The target is SdhE from Rhodobacterales, a small assembly factor that helps attach FAD to succinate dehydrogenase. The site is a helical surface that mixes charged, polar and hydrophobic side chains.

Target sequence: MSGIPYDQLKETPGAHAGETPEHRVKRLAMRSMRRGIKEMDIILTRYADDHLEDMSADELDLYEALLGENDQDLYQWVSGQQDAPEALSELISRIANHMQSR

Starting design, a 65-residue minibinder: SPDDERLAQLASNYDHKREGFLKALAPGASTPDQRDMVAFHRREYVAARDALLELVVRLQREARQ

Folding the sequences together gives this model.
């Protein structure tokens, strides 16, 4: 039985199956750099530069799900203007704390 | 406003450095010269990104006052 509710991750089963970890990290780094608003570009790129290579497969799954969200929603969550969905709440907190650190 | 002008300046510089970095990445980094090119543009991009993010964080904090 899956330990994570499938519907809360917003991930398509089998997407990118067989992809090497190195290829996955590069793909997600590029998605972090190509956001619809500049605030999310800079926030996510710095987080990705510092953390992406150290993420487990489960952490990468969650990060990839986060990248599928609307950029205005993401900004409201990381800035604290709105509560993040429960499934993303811990990751959003990590990103928000990371942007505040020097 | 002064903050608006500075934000525009930093955003423009970020866009410029980001484009330079992405162009340096496109051919790959298989030779020492290519790796040096990527490293130079990465440093410029990171500096521009961090300067812009610092202002965004400050403005975000001030908005929460």
């Amino acid at each position: 039985m899956s330990g994570i509710p499938y519907d809360q991750l917003k991930e398509t089963p089998g997407a990118h199956a067989g992809e090497t970890p190195e290829h996955r990290v590069k793909r997600l780094a590029m998605r972090s750099m190509r956001r619809g608003i500049k605030e999310m570009d800079i926030i996510l790129t710095r987080y990705a530069d510092d953390h992406l290579e150290d993420m487990s497969a489960d952490e990468l799954d969650l990060y990839e799900a986060l990248l599928g969200e609307n950029d205005q929603d993401l900004y409201q969550w990381v800035s604290g203007q709105q509560d993040a969905p429960e499934a993303l709440s811990e990751l959003i907190s990590r990103i928000a704390n990371h942007m505040q650190s020097r | 406003s002064p903050d608006d002008e500075r934000l525009a300046q930093l955003a423009s510089n970020y866009d410029h450095k980001r484009e330079g970095f992405l162009k340096a990445l496109a051919p790959g980094a298989s030779t020492p010269d290519q790796r040096d090119m990527v490293a130079f543009h990465r440093r410029e991009y990171v500096a521009a990104r961090d300067a812009l993010l610092e202002l965004v964080v400050r403005l975000q904090r001030e908005a929460r006052q």

Every structure and binding outcome here comes from computational prediction, with nothing measured. Each round is compared with the current lead, which at first is the starting design, and mutations always refer to the binder.

Would you expect A11K+Y14F+D15F to destabilise the complex?

Prediction: Yes, it is likely destabilised. These mutations in the first helix add a positive charge, remove a hydroxyl and replace an acid with an aromatic ring. Neither the start nor the variant docks convincingly, so contacts cannot explain the decline.

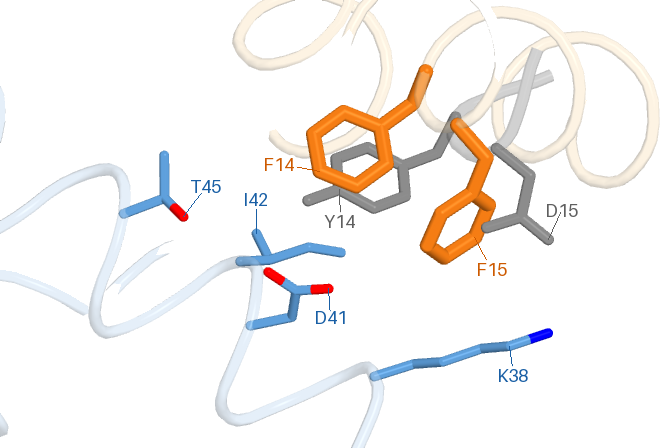
Y14F and D15F near target Lys38, Asp41, Ile42 and Thr45, with old side chains in gray, new ones in orange and target residues in blue. The close-ups each come from a single predicted structure, whose polar contacts are dashed; the text goes by what most predictions agree on, which may be fewer bonds.

Should I worry that Y14I+V57L+R61Q might wreck binding?

Prediction: Yes, binding is expected to worsen. The first helix loses an aromatic ring, while the second gains a larger hydrophobic residue and loses a charge. The placement remains uncertain, and no single mutation can be blamed.

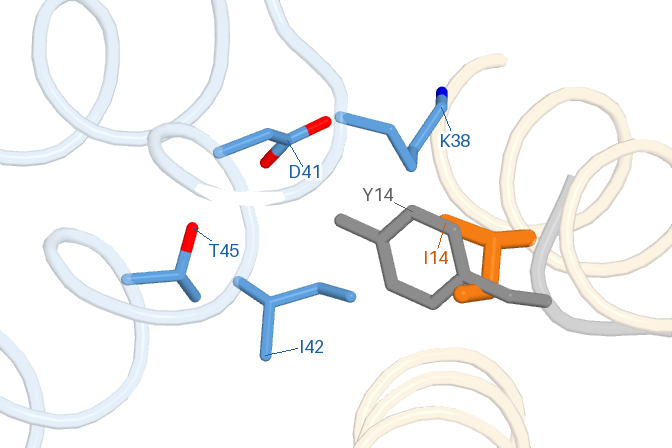
Y14I near target Lys38, Asp41, Ile42 and Thr45.

Up, down or flat: binding after D50S?

Prediction: Up. The binder now settles into a credible pose, although Ser50, in the second helix, makes no consistent contact with the target. The benefit may be indirect, perhaps from removing a negative charge beside the binding face. D50S is carried forward in the new lead.

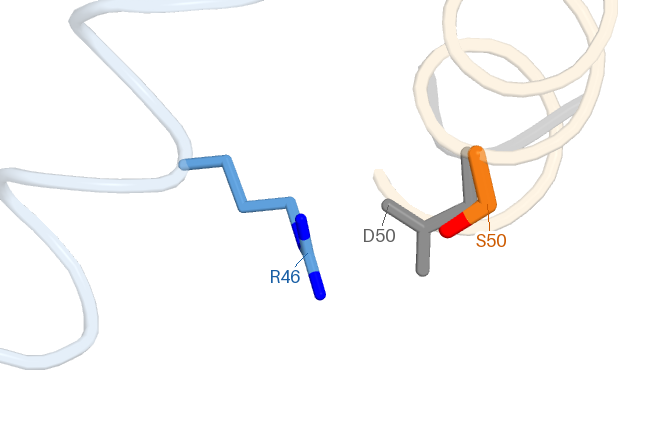
D50S near target Arg46.

Is the L53E variant's binding stronger or weaker?

Prediction: Much weaker. In the lead, Leu53 of the second helix rests against target Ile42, and with glutamate there the model no longer finds a reliable pose. A carboxylate is costly to bury, which probably makes it a poor neighbour for this hydrophobic spot.

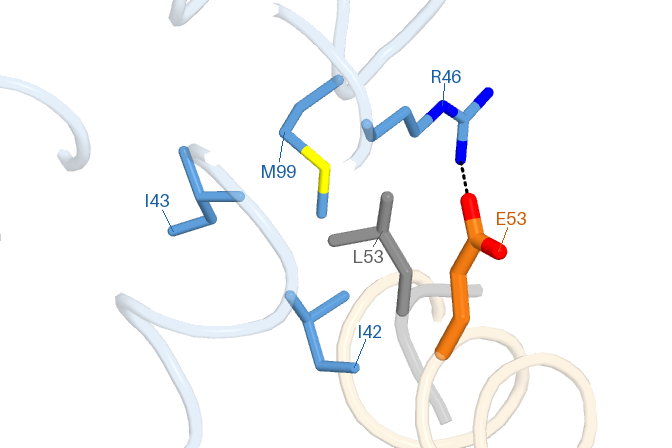
L53E with target Ile42, Ile43, Arg46 and Met99.

Is complex formation favoured or disfavoured by R64I?

Prediction: Disfavoured. Arg64, at the end of the binder's second helix, hydrogen-bonds to the backbone of target Ser79. Isoleucine only grazes that residue and has no side-chain donor, suggesting that a long, positive side chain suits this edge better.

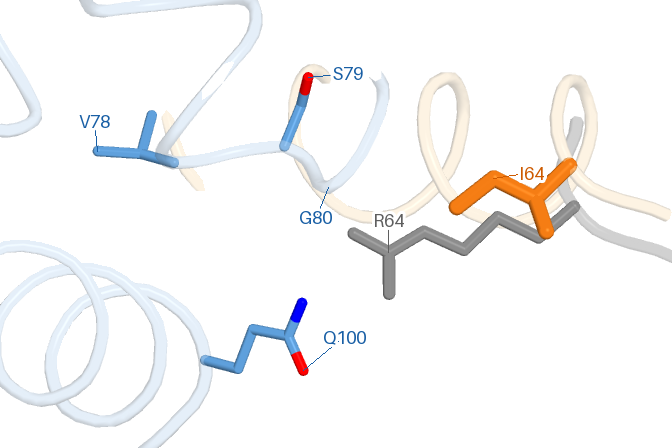
R64I with target Val78, Ser79, Gly80 and Gln100.

Tell me plainly whether Y14H+R49Y+Q60V helps or harms binding.

Prediction: It harms it badly. In the lead, binder Tyr14 lies against target Lys38, Asp41 and Ile42 and hydrogen-bonds to Asp41. Binder Arg49 lies along target Ile42, Thr45 and Arg46, hydrogen-bonds to Thr45 and forms a salt bridge with Asp49. Binder Gln60 touches target Ser79 and hydrogen-bonds to Tyr75. The variant disturbs all of these anchors at once and has no dependable pose, so their shares of the loss are unknown.

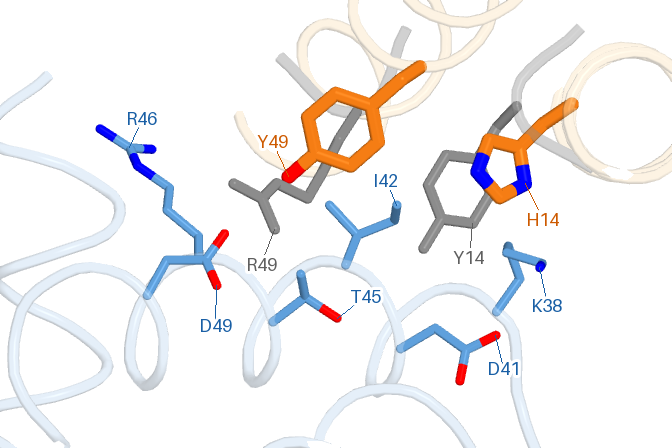
R49Y and Y14H with target Lys38, Asp41, Ile42, Thr45, Arg46 and Asp49.

Would you expect L22E to destabilise the complex?

Prediction: No, it is likely stabilised, and by a large margin. Leu22 in the binder's first helix sits against target Met33, whereas glutamate only brushes it. Binder Ala11 also loses its contact with target Lys38. These changes do not explain the gain, though an acid may suit a partly exposed position near the target's arginine-rich helix. L22E joins D50S in the current lead.

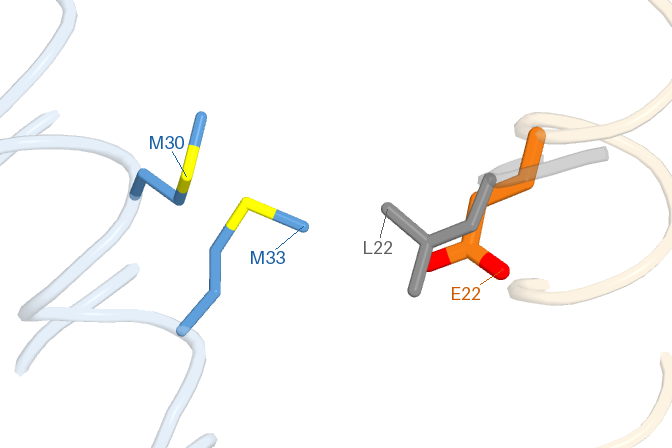
L22E with target Met30 and Met33.

Should I worry that L25M might wreck binding?

Prediction: No, it seems to leave binding about where it is. Neither leucine nor methionine at this position in the first helix keeps hold of the target, so an exchange of similar hydrophobic residues plausibly matters little. The lead keeps Leu25.

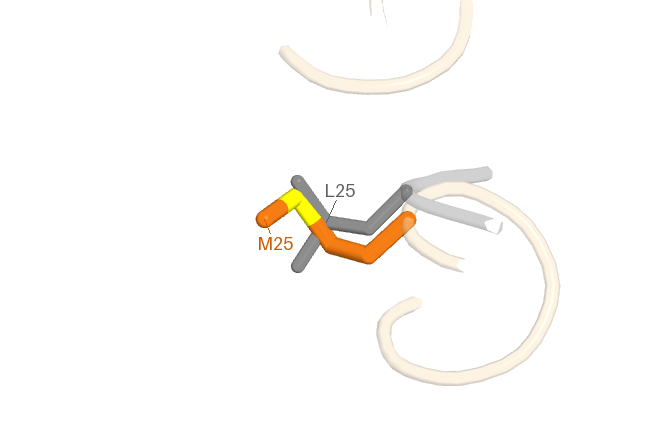
L25M, with no target residue close enough to be drawn.

Up, down or flat: binding after Y14F?

Prediction: Sharply down. Phenylalanine keeps the ring that binder Tyr14 lays against target Lys38, Asp41 and Ile42, but lacks the hydroxyl that hydrogen-bonds to Asp41. With only that group removed, the pose becomes unreliable. The bond therefore looks central, and the ring alone appears insufficient.

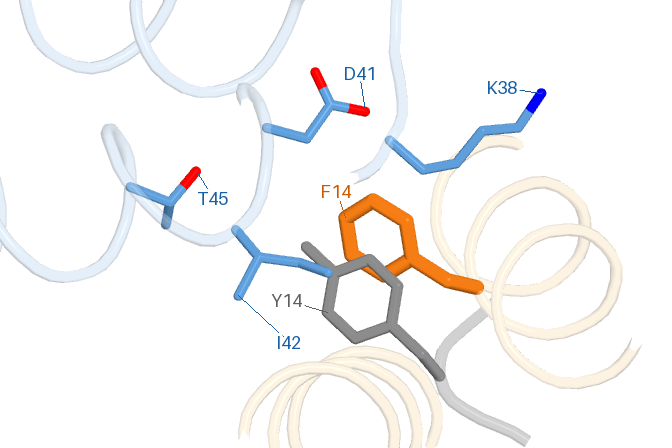
Y14F with target Lys38, Asp41, Ile42 and Thr45.

Is the R18Y variant's binding stronger or weaker?

Prediction: Far weaker. Arg18, a turn further along the binder's first helix, leans on target Met33 and forms a salt bridge with target Asp41. The tyrosine variant has no settled placement. Tyrosine offers hydrophobic surface but no charge, so the lost ion pair is a likely cause, perhaps along with the ring's rigidity.

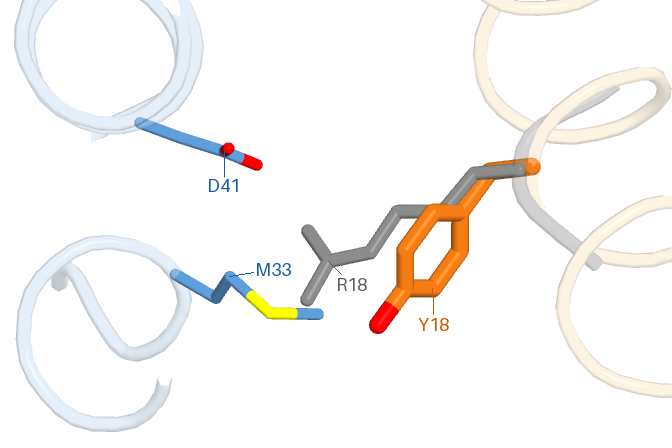
R18Y laid onto the earlier design's pose, with target Met33 and Asp41.

Is complex formation favoured or disfavoured by A11E+R18K+A47G?

Prediction: Favoured. Binder Glu11 reaches target Lys38, which alanine does not steadily touch in the lead, and so puts an acid beside a base. Binder Lys18 preserves arginine's salt bridge with target Asp41 and its contact with Met33, and adds a hydrogen bond to the Met33 backbone. Position 47 in the second helix stays out of contact either way. The credit cannot be divided, and all three mutations enter the current lead.

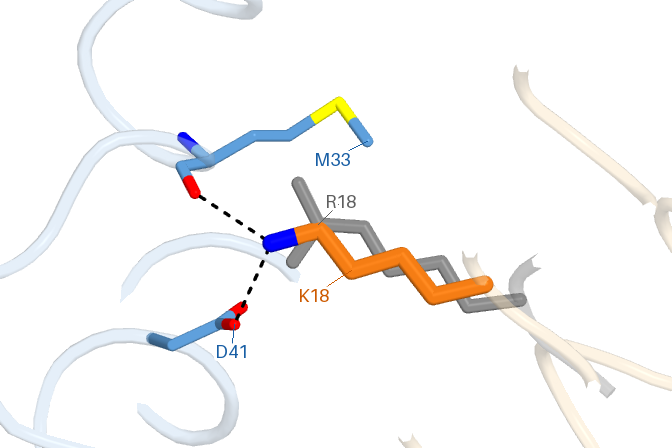
R18K with target Met33 and Asp41.

Tell me plainly whether E11K+R49M+L53Y helps or harms binding.

Prediction: It harms it severely. The variant loses any trustworthy pose. Binder Lys11 would bring a like charge to target Lys38, and binder Met49 cannot replace arginine's bonds to target Thr45 and Asp49. Binder Tyr53 may be too bulky where leucine fits against target Ile42 and Arg46. Any of these could contribute.

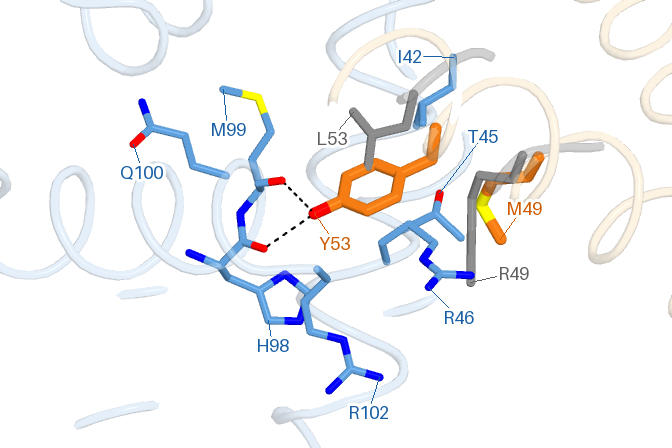
R49M and L53Y with target residues including Ile42, Thr45, Arg46 and Met99.

Would you expect R64E to destabilise the complex?

Prediction: Yes, it is likely destabilised considerably. In this lead, binder Arg64 only skims target Gln100, and glutamate only skims target Ser79. Binder Gln60 even gains a hydrogen bond to the Ser79 backbone. Such light contacts do not account for the drop, but together with R64I it suggests that the positive charge is useful.

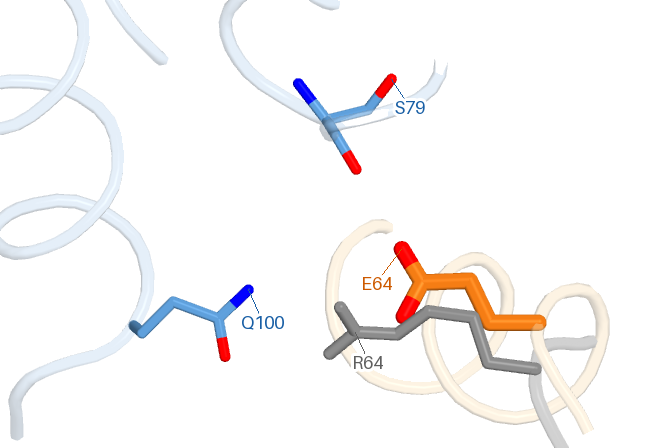
R64E with target Ser79 and Gln100.

Should I worry that Y45R might wreck binding?

Prediction: Yes, binding is expected to worsen. Tyr45 in the binder's second helix hydrogen-bonds to target Thr45, while arginine lies against target Met33 instead. Binder Leu53 gains contact with target Met99, but binder Arg42 loses its salt bridge with target Asp49. The new packing apparently does not repay the lost polar bonds.

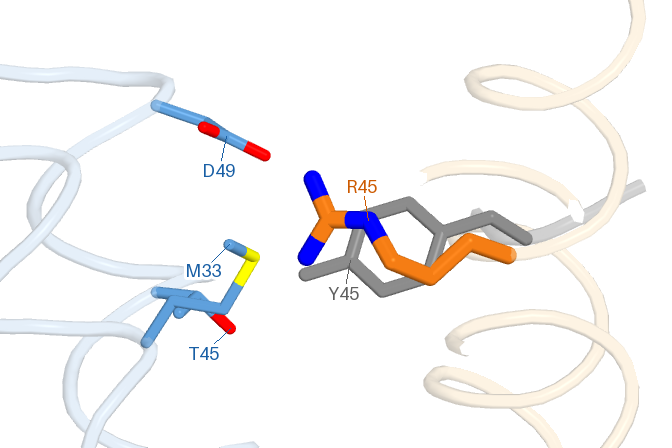
Y45R with target Met33, Thr45 and Asp49.

Up, down or flat: binding after Y14L+E22K+V56I?

Prediction: Well down. The binder no longer docks with any certainty. Its Leu14 cannot hydrogen-bond to target Asp41, its Lys22 reverses the charge beside target Met33, and its Ile56 enlarges a valine that lightly touches target Glu39, Ile42 and Tyr75. Given Y14F, losing the tyrosine could be enough, but this round does not isolate it.

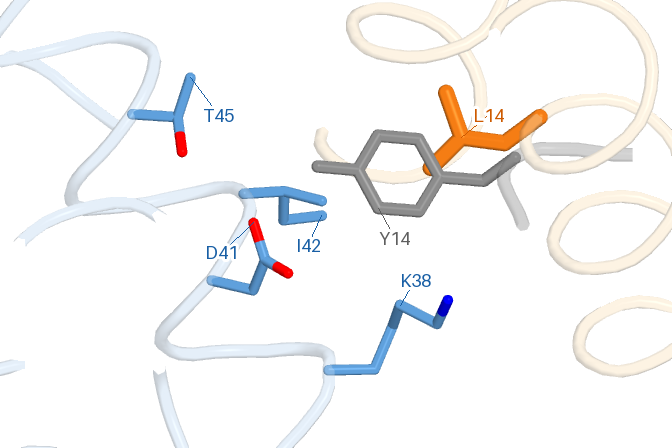
Y14L with target Lys38, Asp41, Ile42 and Thr45.

Is the K18F+Y45F+L53V variant's binding stronger or weaker?

Prediction: Much weaker. No convincing pose remains. The binder gives up the charge that Lys18 pairs with target Asp41 and the hydroxyl that Tyr45 offers target Thr45, and shortens the side chain facing target Ile42 and Arg46. The result fits the earlier losses at these positions without singling one out.

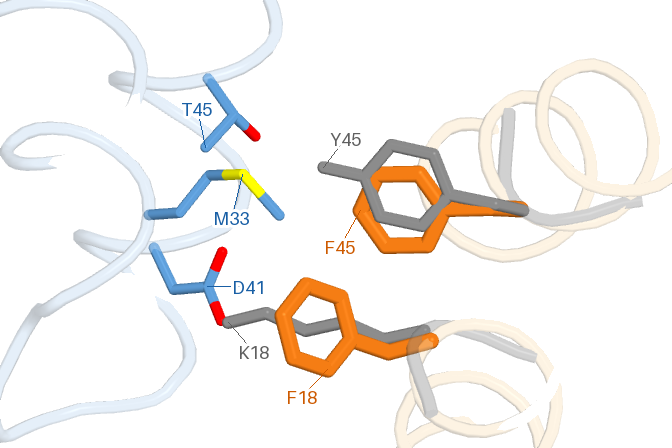
K18F and Y45F laid onto the earlier design's pose, with target Met33, Asp41 and Thr45.

Is complex formation favoured or disfavoured by Y14L+E22L+M37E?

Prediction: Strongly disfavoured. Binder Leu14 keeps only a faint touch on target Ile42 in place of tyrosine's packing and hydrogen bond, and binder Leu52 loses contact with target Lys38. Binder Leu22 now covers target Met30 as well as Met33, binder Tyr45 picks up target Met33 and Asp41, and position 37 stays off the interface. The new contacts evidently do not compensate, and both the loss of Tyr14 and the reversal of L22E are plausible causes.

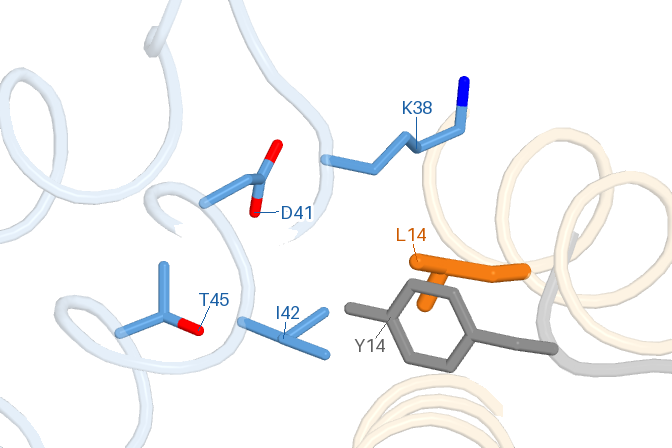
Y14L with target Lys38, Asp41, Ile42 and Thr45.

The best design overall is the lead from round 11, which carries A11E+R18K+L22E+A47G+D50S. It has a confidently modelled interface and is predicted to bind far better than the start.

Final design: SPDDERLAQLESNYDHKKEGFEKALAPGASTPDQRDMVAFHRREYVGARSALLELVVRLQREARQ

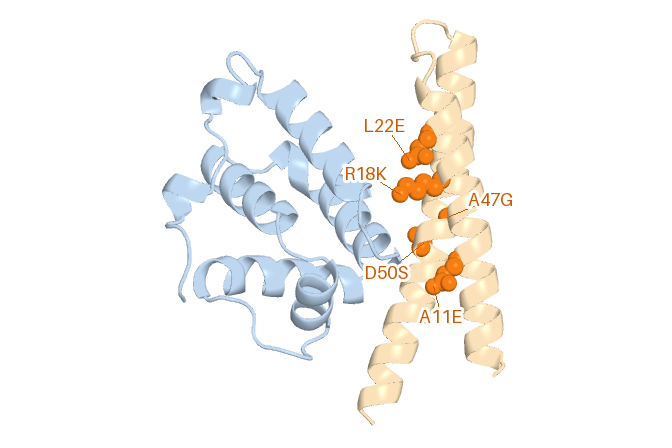
The whole final complex, with the target in pale blue, the binder in pale orange and side chains that differ from the start as orange spheres.

What does this target want from a binder?

On the binder's first helix, the predictions favour Tyr14 with its hydroxyl and a flexible cation at position 18, both engaging target Asp41. Binder Glu11 and Asp15 flank target Lys38, with Asp15 forming a salt bridge, and glutamate is preferred to leucine at binder position 22, beside target Met33.

On the second helix, they favour leucines at positions 52 and 53 against target Ile42, surrounded by polar partners. Binder Arg42 and Arg49 pair with target Asp49, while binder Tyr45 and Arg49 hydrogen-bond to target Thr45. Further along, binder Val57 meets target Met99 and Gln100, and binder Gln60 bonds to target Tyr75. Serine is preferred to aspartate at binder position 50, and arginine is worth keeping at 64, although neither makes a firm contact.

The predictions argue against removing the binder's Tyr14 hydroxyl, putting an aromatic ring at 18, placing an acid at 53 or 64, or trading Tyr45 for arginine. Added hydrophobic contact does not appear to make up for a lost hydrogen bond or charge pair on this surface.